# Mutating an antibody Fv against CinA

The target was damage-inducible protein CinA from Alphaproteobacteria.

Target sequence: MLTSQKLSKKLLEACSNRNMKLLTAESCTGGLLSANITSVAGSSSVFSYGFICYTNESKSKFLNVSNKIINKFGAVSYQTVKQMLTGLCNQAETNTLTIAISGVAGPNRSEAKPVGLVFIGVKISSCKTEAIAELNFGNIERNKIQQKSVYEALKMSLNIIRDTSDYKL

Starting Fv, with VH and VL each numbered sequentially: VH: QVQLVESGPGLVQPSQSLSITCTVSGFSLDDYEVHWVRQSPGKGLEWLGVIDGIDFTKYNAAFISRLSITKDNSKSQVFFKMNSLQPNDTAVYYCDRENIYIYALDYWGQGTLVTVSA VL: DVLMTQSPLSLPVSLGDQASISCRSSQTPPYSDDNNYLEWYLQKPGQSPKLLIYKNKPNPYGVPDRFSGSGSGTDFTLKISRVEAEDLGVYYCFQHFSTSSTFGGGTKLEIK

Predicted starting complex, target first:
Amino acid sequence: MLTSQKLSKKLLEACSNRNMKLLTAESCTGGLLSANITSVAGSSSVFSYGFICYTNESKSKFLNVSNKIINKFGAVSYQTVKQMLTGLCNQAETNTLTIAISGVAGPNRSEAKPVGLVFIGVKISSCKTEAIAELNFGNIERNKIQQKSVYEALKMSLNIIRDTSDYKL
Amino acid sequence: QVQLVESGPGLVQPSQSLSITCTVSGFSLDDYEVHWVRQSPGKGLEWLGVIDGIDFTKYNAAFISRLSITKDNSKSQVFFKMNSLQPNDTAVYYCDRENIYIYALDYWGQGTLVTVSA
Amino acid sequence: DVLMTQSPLSLPVSLGDQASISCRSSQTPPYSDDNNYLEWYLQKPGQSPKLLIYKNKPNPYGVPDRFSGSGSGTDFTLKISRVEAEDLGVYYCFQHFSTSSTFGGGTKLEIK
């Protein structure tokens, strides 16, 4: 089992034990996070749906991301990812983990931002607690940026929902 | 039980390469990240680099030109290689587990002393 | 590059005293949550460092309740409410991010 599939399995178990649902909003990863999660048998009891909001218009249409925010800060920004999380949480049941990813997977720069710049956000719909990270993976292959984005999103998700007893053997 | 054990050469000649093997037990290298840290007399602890669960590495900028970290998950081993050693590279070298759930180095090896002769 | 500045470098105490160790970071972390990504390690003589505190919380495997971490942003403090002999050694603060990681210079806690 690939490392990210093992993390997805752990995440699904942690969510299931807490009666927590899981929603995603992906841009640069193109659905790879959701596919990784659904590759684990039984994921349908936890994972409900995800958005692939690949264009700026789709972020506004499906997640209510402000055109002003996208115009001012770009689609790859803290502010856009924060609004993607808000858009997911507004649709979510209580006790739902929401995950949002927006970044520059390359090979070309976007919005005058470097290849490998990725923002990842995680938020629980019933809590004020959220975490948004600005990550710089460097100018590496597009598929490697996507793989690293999925790995980091799963790490951040496990970090935000687990107490310390869950990381023991 | 979680354990990390460093195995290194002890003595290295100037300008030569250093290779250290970290053998881990009680956890999978798929699930945890491994950092390398050294401790020299008078300088305290220096972070050197990390290899993550999907084999991506990051290195301290001061060492990036001469440092390589790799691993073999099937052998539960992480390999540290540093080129062009000088006497000021004399230190105890540690491999450490990062707990990805808390973002902290929760288990350390006992370290291996590497002396670079003058 | 993140620079971590610890003070004092040496802290002589009597057993039973309260001790306070400071750590200052040159940068804030690239994460926006309520937690500050700062860790405290204790290295006792002849031993490897051990995790005491992460994000101002104690190590889950058990740390005496006399240890507490506080602070946010760039200024952090480790307090020991009543120093015991087993607390003697060198204390290090540490921050790590995806792009850089740095230890403080250490604070030696020793008997007067």
């Amino acid at each position: 089992m690939l490392t990210s599939q093992k993390l997805s399995k752990k995440l699904l178990e942690a969510c299931s034990n807490r009666n927590m649902k899981l929603l995603t909003a992906e841009s640069c990863t193109g659905g790879l996070l959701s596919a990784n999660i659904t590759s684990v048998a039984g994921s349908s009891s936890v994972f409900s749906y995800g958005f692939i909001c690949y264009t700026n218009e789709s972020k506004s249409k499906f997640l209510n991301v402000s055109n002003k925010i996208i115009n001012k800060f770009g689609a790859v920004s803290y502010q856009t990812v924060k609004q993607m999380l808000t858009g997911l949480c507004n649709q979510a049941e209580t006790n739902t983990l929401t995950i949002a990813i927006s970044g520059v997977a390359g090979p070309n720069r976007s919005e005058a931002k470097p290849v490998g710049l990725v923002f990842i956000g995680v938020k629980i719909s019933s809590c004020k607690t959220e975490a948004i990270a600005e990550l710089n993976f460097g100018n590496i292959e597009r598929n490697k940026i996507q793989q690293k984005s999925v790995y980091e999103a799963l790490k951040m998700s496990l970090n935000i929902i687990r107490d310390t007893s869950d990381y023991k053997l | 039980q979680v354990q990390l054990v460093e195995s290194g050469p002890g003595l290295v000649q100037p300008s030569q390469s250093l290779s250290i093997t970290c053998t881990v037990s009680g956890f999978s290298l798929d699930d945890y990240e491994v950092h390398w840290v050294r401790q020299s007399p008078g300088k305290g602890l220096e972070w050197l680099g990390v290899i993550d669960g999907i084999d991506f590495t990051k290195y301290n900028a001061a060492f990036i030109s001469r440092l390589s970290i790799t691993k073999d998950n099937s052998k539960s081993q992480v390999f540290f290689k540093m080129n062009s050693l000088q006497p000021n590279d004399t230190a105890v070298y540690y491999c450490d587990r990062e707990n990805i759930y808390i973002y902290a180095l929760d288990y350390w090896g006992q370290g291996t002393l590497v002396t670079v002769s003058a | 590059d993140v620079l971590m500045t610890q003070s004092p470098l040496s802290l002589p105490v009597s057993l039973g005293d309260q001790a306070s160790i400071s750590c200052r970071s040159s940068q804030t972390p690239p994460y926006s949550d309520d937690n500050n990504y700062l860790e405290w390690y204790l290295q006792k003589p002849g031993q490897s460092p051990k995790l005491l505190i992460y994000k101002n919380k104690p190590n889950p495997y058990g740390v005496p309740d006399r240890f507490s971490g506080s602070g946010s942003g760039t200024d952090f403090t480790l307090k020991i409410s009543r120093v015991e002999a087993e607390d003697l050694g060198v204390y290090y603060c540490f921050q790590h991010f995806s792009t850089s990681s740095t230890f403080g210079g250490g604070t030696k806690l020793e008997i007067k």

Every structure and outcome here was computed, with nothing measured in the lab.

## VH D31E + VL S98P

Predicted affinity after VH D31E + VL S98P: improved. In CDR-L3, VL S98 had only grazed target L135 and N136, whereas proline packed against L135. VH position 31, in CDR-H1, stayed at the fringe of target K6 and K10 with either acid. The new nonpolar contact was a plausible source of the gain, though neither mutation was tested alone. This variant became the incumbent.

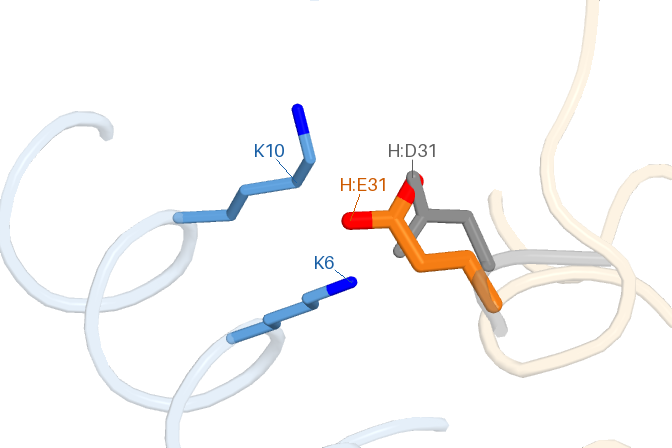
VH D31E beside target K6 and K10, with the old side chain gray, the new one orange and target residues blue. In every panel, a dashed line is a polar contact in that particular model; a bond that most other predictions lack is treated as absent in the text.

## VH D52G + VH I54F

Against the incumbent, VH D52G + VH I54F was predicted to bind far more weakly. In CDR-H2, D52 had formed a salt bridge with target K148 and packed on Y151; glycine lost the bridge and hardly reached the ring. Phenylalanine at 54 kept target Y151 but traded T3 and K148 for M1, S4 and Q147. VH G53 also lost its backbone hydrogen bond to target T3, suggesting that the loop sat less well.

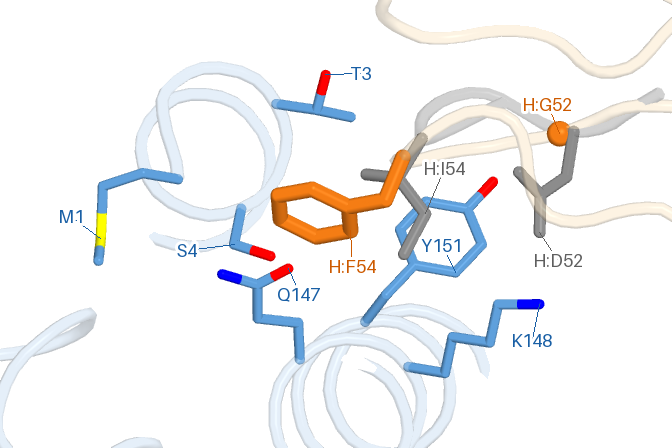
VH I54F and VH D52G with target M1, T3, S4, Q147, K148 and Y151.

## VH Y103I + VL P30R

My reading of the prediction was that VH Y103I + VL P30R strengthened binding. In CDR-H3, isoleucine packed on target K155 and N159, as tyrosine had. In CDR-L1, arginine turned a glancing contact with target E134 into a salt bridge. Nearby, VL Y31 left target A133 and hydrogen-bonded to E134, while VL D33 gained a hydrogen bond to target Y78. These polar contacts may have helped, but the credit could not be divided. Both mutations joined the incumbent.

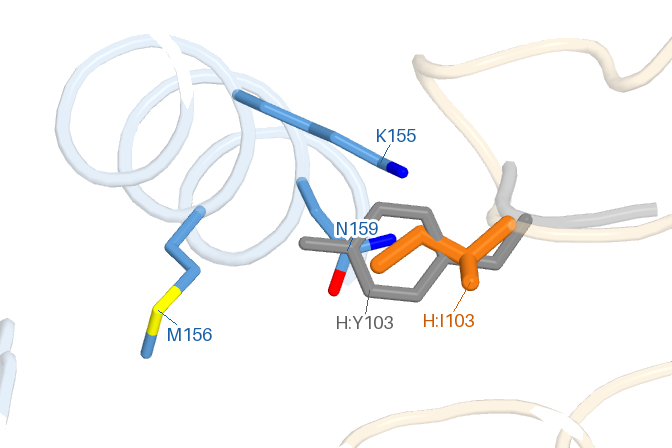
VH Y103I with target K155, M156 and N159.

## VH Y101N

Expected effect on affinity, VH Y101N: strongly detrimental. This CDR-H3 tyrosine had packed on target L158 and L169. Asparagine kept the backbone hydrogen bond to target N159 but lost both leucines, and the pose shifted. A short, polar side chain was probably a poor substitute for a ring on that hydrophobic patch.

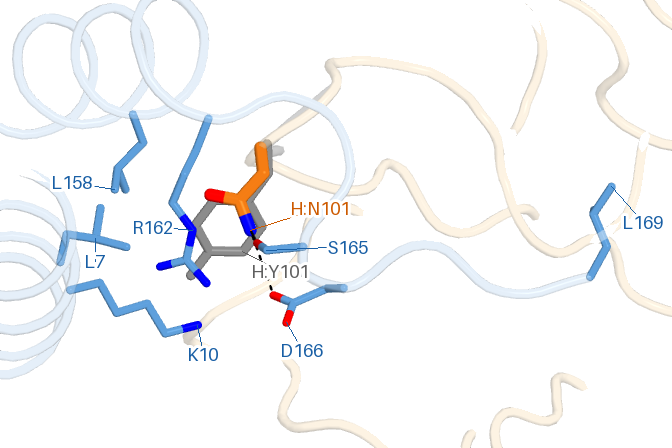
VH Y101N amid target L7, K10, L158, R162 and L169.

## VH I100G

Computed affinity after VH I100G: greatly reduced. The isoleucine, also in CDR-H3, had rested against target L7 and K155, while glycine merely brushed K155 and L158. The pose moved, and CDR-L1 lost hydrogen bonds to target E134 and Y78. I inferred that the isoleucine helped seat the whole Fv, although glycine's flexibility could also have hurt.

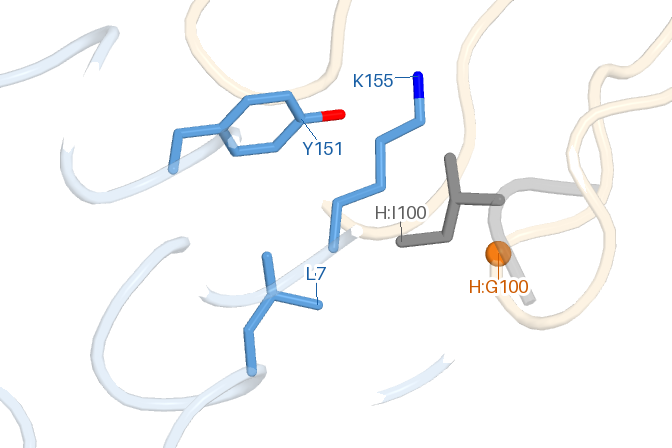
VH I100G with target L7, Y151 and K155.

## VH F56Y

Compared with the incumbent, VH F56Y gave much weaker modelled binding. This CDR-H2 phenylalanine had packed on target I140, K144 and K148. Tyrosine lost K144 but packed on target F137 and hydrogen-bonded to its backbone. Across the interface, VL R30 and Y31 lost their polar contacts with target E134. Accommodating the hydroxyl may have disturbed the fit, but the local contacts did not explain so large a drop.

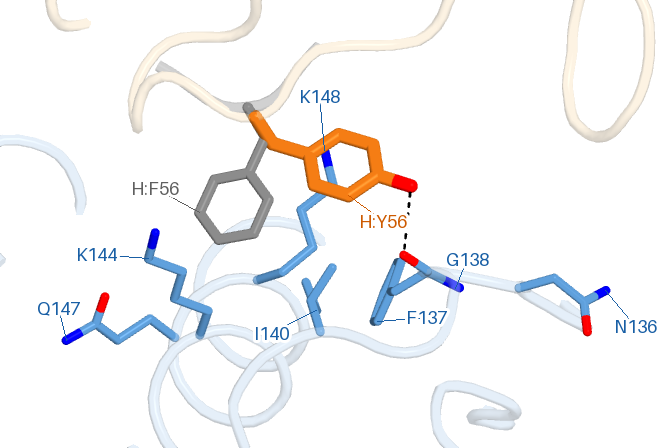
VH F56Y with target F137, I140, K144 and K148.

## VH E98D + VH I103S

My takeaway from the prediction was that VH E98D + VH I103S left binding about the same. Both CDR-H3 side chains shrank: aspartate lost the glutamate's salt bridge to target K155, and serine gave up the packing on K155 and N159, only skimming the latter. Either those contacts were dispensable, or gains elsewhere, such as VL Y31 against target A133 and M156, offset them. The incumbent stayed.

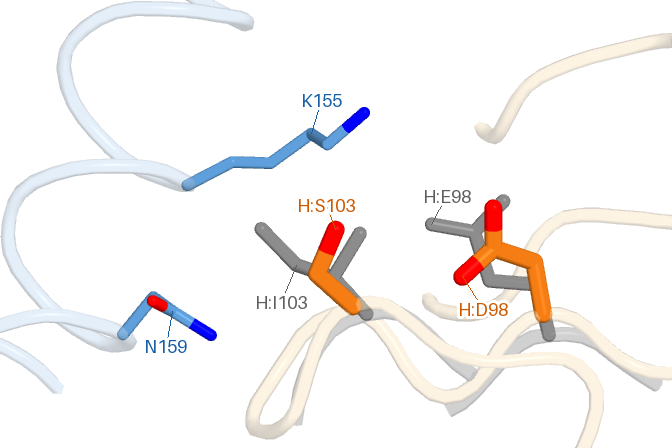
VH I103S and VH E98D with target K155 and N159.

## VH E33D + VL Y31H

Predicted effect on affinity, VH E33D + VL Y31H: strongly detrimental. In CDR-H1, aspartate retained the glutamate's contacts with target Y151 and its salt bridge to K155. In CDR-L1, histidine packed on target A133, losing the tyrosine's contact with Y78 and hydrogen bond to E134. VH I100 also came off target L7 and K155. The shorter acid might have kept its partners at a cost to nearby packing, but either mutation could have been responsible.

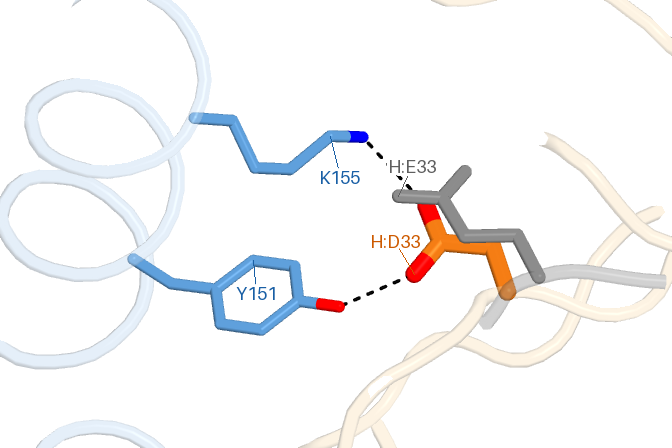
VH E33D with target Y151 and K155.

## VH D52F + VL Y31I

Modelled affinity after VH D52F + VL Y31I: sharply reduced. Phenylalanine still packed on target Y151 but could not replace the salt bridge to K148. Isoleucine at VL 31 lay against target A133 instead of Y78 and E134. Both positions had exchanged polar contacts for purely nonpolar ones, which together seemed a poor trade beside these charged target residues.

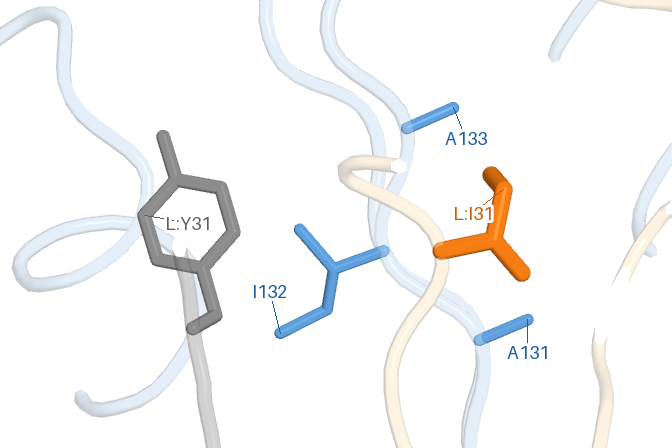
VL Y31I with target A131, I132 and A133, with the old binder laid onto the new pose.

## VH E33V + VL Y31D

Relative to the incumbent, VH E33V + VL Y31D was expected to bind far worse. No reliable binding arrangement emerged, so the explanation rested on the old contacts. Valine could supply neither the hydrogen bond to target Y151 nor the salt bridge to K155. Aspartate removed the ring that had touched target Y78 and may have been repelled by E134.

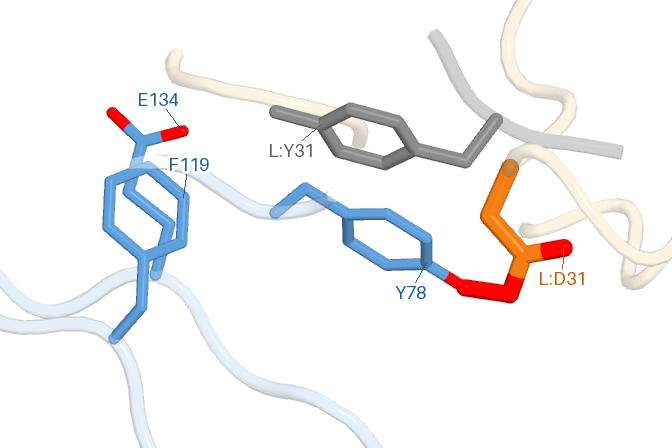
VL Y31D with target Y78, F119 and E134.

## VH D52S + VH Y101Q

Going by the prediction, my guess was that VH D52S + VH Y101Q weakened binding. Serine kept contact with target Y151 but lost the K148 salt bridge. Glutamine lost target L158 and L169, kept the backbone bond to N159 and added a hydrogen bond to R162. The drop was milder than with VH Y101N alone, perhaps because the longer amide found that extra partner.

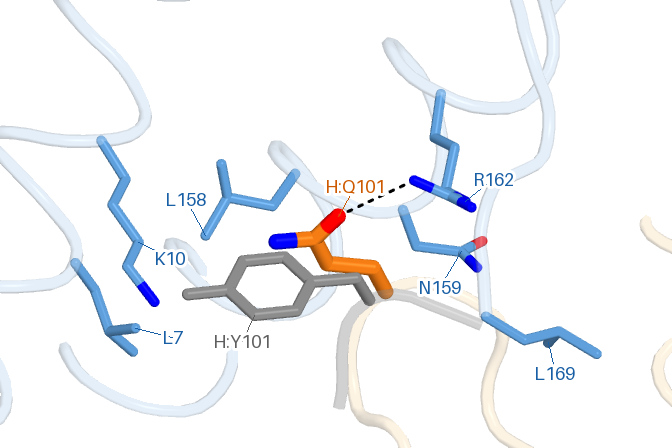
VH Y101Q with target L7, K10, L158, N159, R162 and L169.

## VH I100D + VH Y101D

Computed effect on affinity, VH I100D + VH Y101D: severely detrimental. The Fv could not be placed on the target with any confidence. The original side chains had covered target L7, K155, L158 and L169. Carboxylates are costly to strip of water and probably suited this leucine-rich surface badly, despite the basic residues nearby.

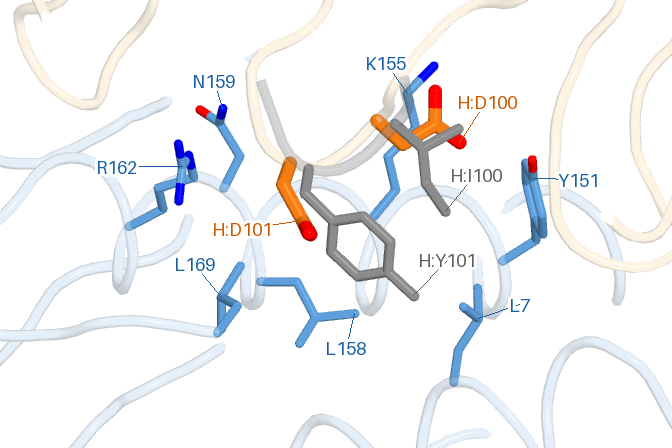
VH I100D and VH Y101D, laid onto the earlier design's pose, with target L7, K155, L158 and L169.

## VH E33D + VL Y31S

Expected affinity after VH E33D + VL Y31S: reduced. Aspartate again bonded to target Y151 and K155, but no longer packed on Y151. Serine lost the hydrogen bond to target E134 and scarcely reached Y78 and I132. With VH E33D common to both variants, serine was less damaging than histidine at VL 31, so size alone did not explain that position.

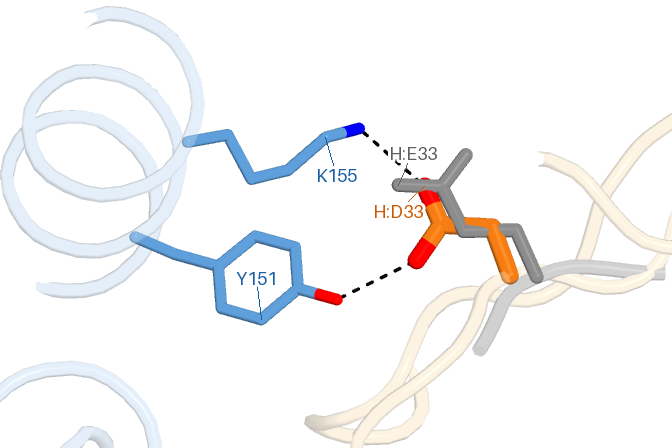
VH E33D beside target Y151 and K155.

## VL S32K

Judged against the incumbent, VL S32K conferred better predicted binding. This CDR-L1 serine had made no consistent contact. Lysine packed on target Y78 and E134 and formed a salt bridge with E134, while its backbone hydrogen-bonded to that of target I132. VL R30 gave up its own bridge for a backbone bond to target E134 and packing on L135, and VL Y31 moved from target Y78 to A133. The long, positive side chain apparently helped the loop settle along the target's strand. This became the incumbent.

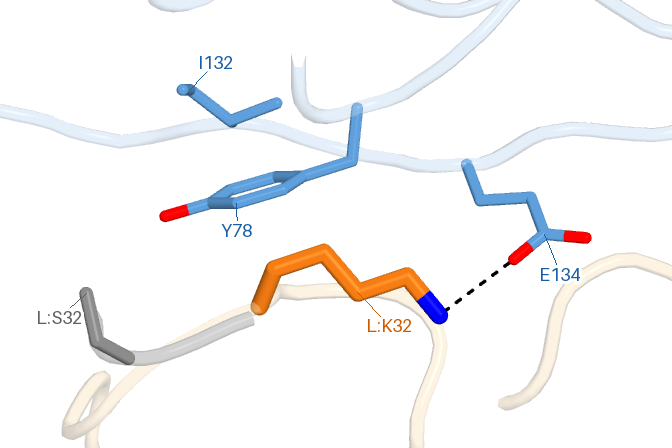
VL S32K with target Y78, I132 and E134, with the old binder laid onto the new pose.

## VL Y37R

As I read the prediction, VL Y37R left binding essentially unchanged. Arginine preserved this CDR-L1 tyrosine's hydrogen bond to target N159 but lost its packing on A131 and N159. The ring therefore seemed dispensable, at least with the hydrogen bond intact. The mutation was not kept.

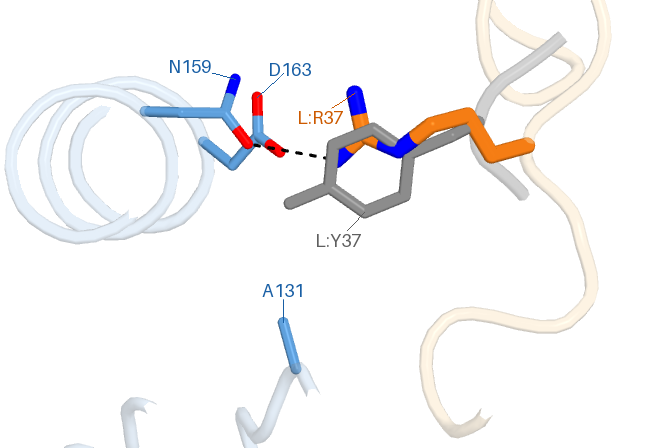
VL Y37R with target A131, N159 and D163.

## The final design and what CinA wants

The best design carried VH D31E + VH Y103I + VL P30R + VL S32K + VL S98P. It was predicted to bind far better than the starting Fv, with a confidently modelled interface.

Final sequences: VH: QVQLVESGPGLVQPSQSLSITCTVSGFSLDEYEVHWVRQSPGKGLEWLGVIDGIDFTKYNAAFISRLSITKDNSKSQVFFKMNSLQPNDTAVYYCDRENIYIIALDYWGQGTLVTVSA VL: DVLMTQSPLSLPVSLGDQASISCRSSQTPRYKDDNNYLEWYLQKPGQSPKLLIYKNKPNPYGVPDRFSGSGSGTDFTLKISRVEAEDLGVYYCFQHFPTSSTFGGGTKLEIK

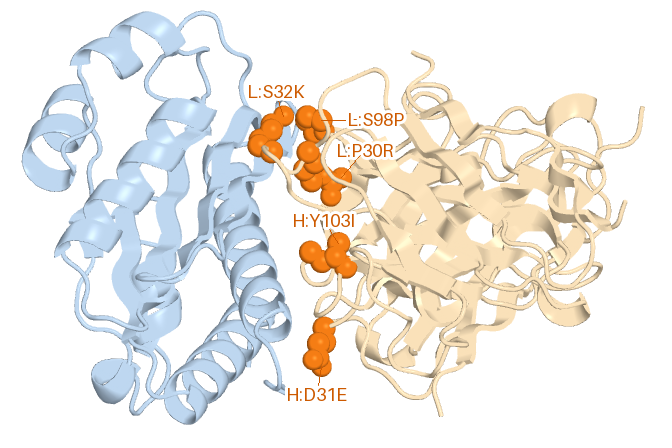
The final complex, with the target pale blue, the binder pale orange and side chains that differ from the start as orange spheres.

The predictions favored hydrophobic side chains on and around the target helix spanning K144 to D163. The clearest evidence came from single mutations: keep isoleucine at VH 100 against target L7 and K155, tyrosine at VH 101 against L158, and phenylalanine at VH 56 against I140, K144 and K148.

They also favored glutamate at VH 33 for target Y151 and K155, aspartate at VH 52 for target K148, and tyrosine at VL 31, which ended up on target A133 and M156. Every variant replacing these fared worse, though always with a second mutation present.

Along the target strand from I132 to N136, the models preferred lysine at VL 32, pairing with target E134, and backbone hydrogen bonds from the VL loops. Arginine at VL 30 and proline at VL 98 both packed on target L135, although neither was tested alone. VH 98, VH 103 and VL 37 looked more forgiving.

On these predictions, avoid shrinking or charging VH 100 and 101, adding a hydroxyl at VH 56, or removing the acids that face target K148 and K155. As VH F56Y showed, an extra hydrogen bond did not guarantee better modelled binding.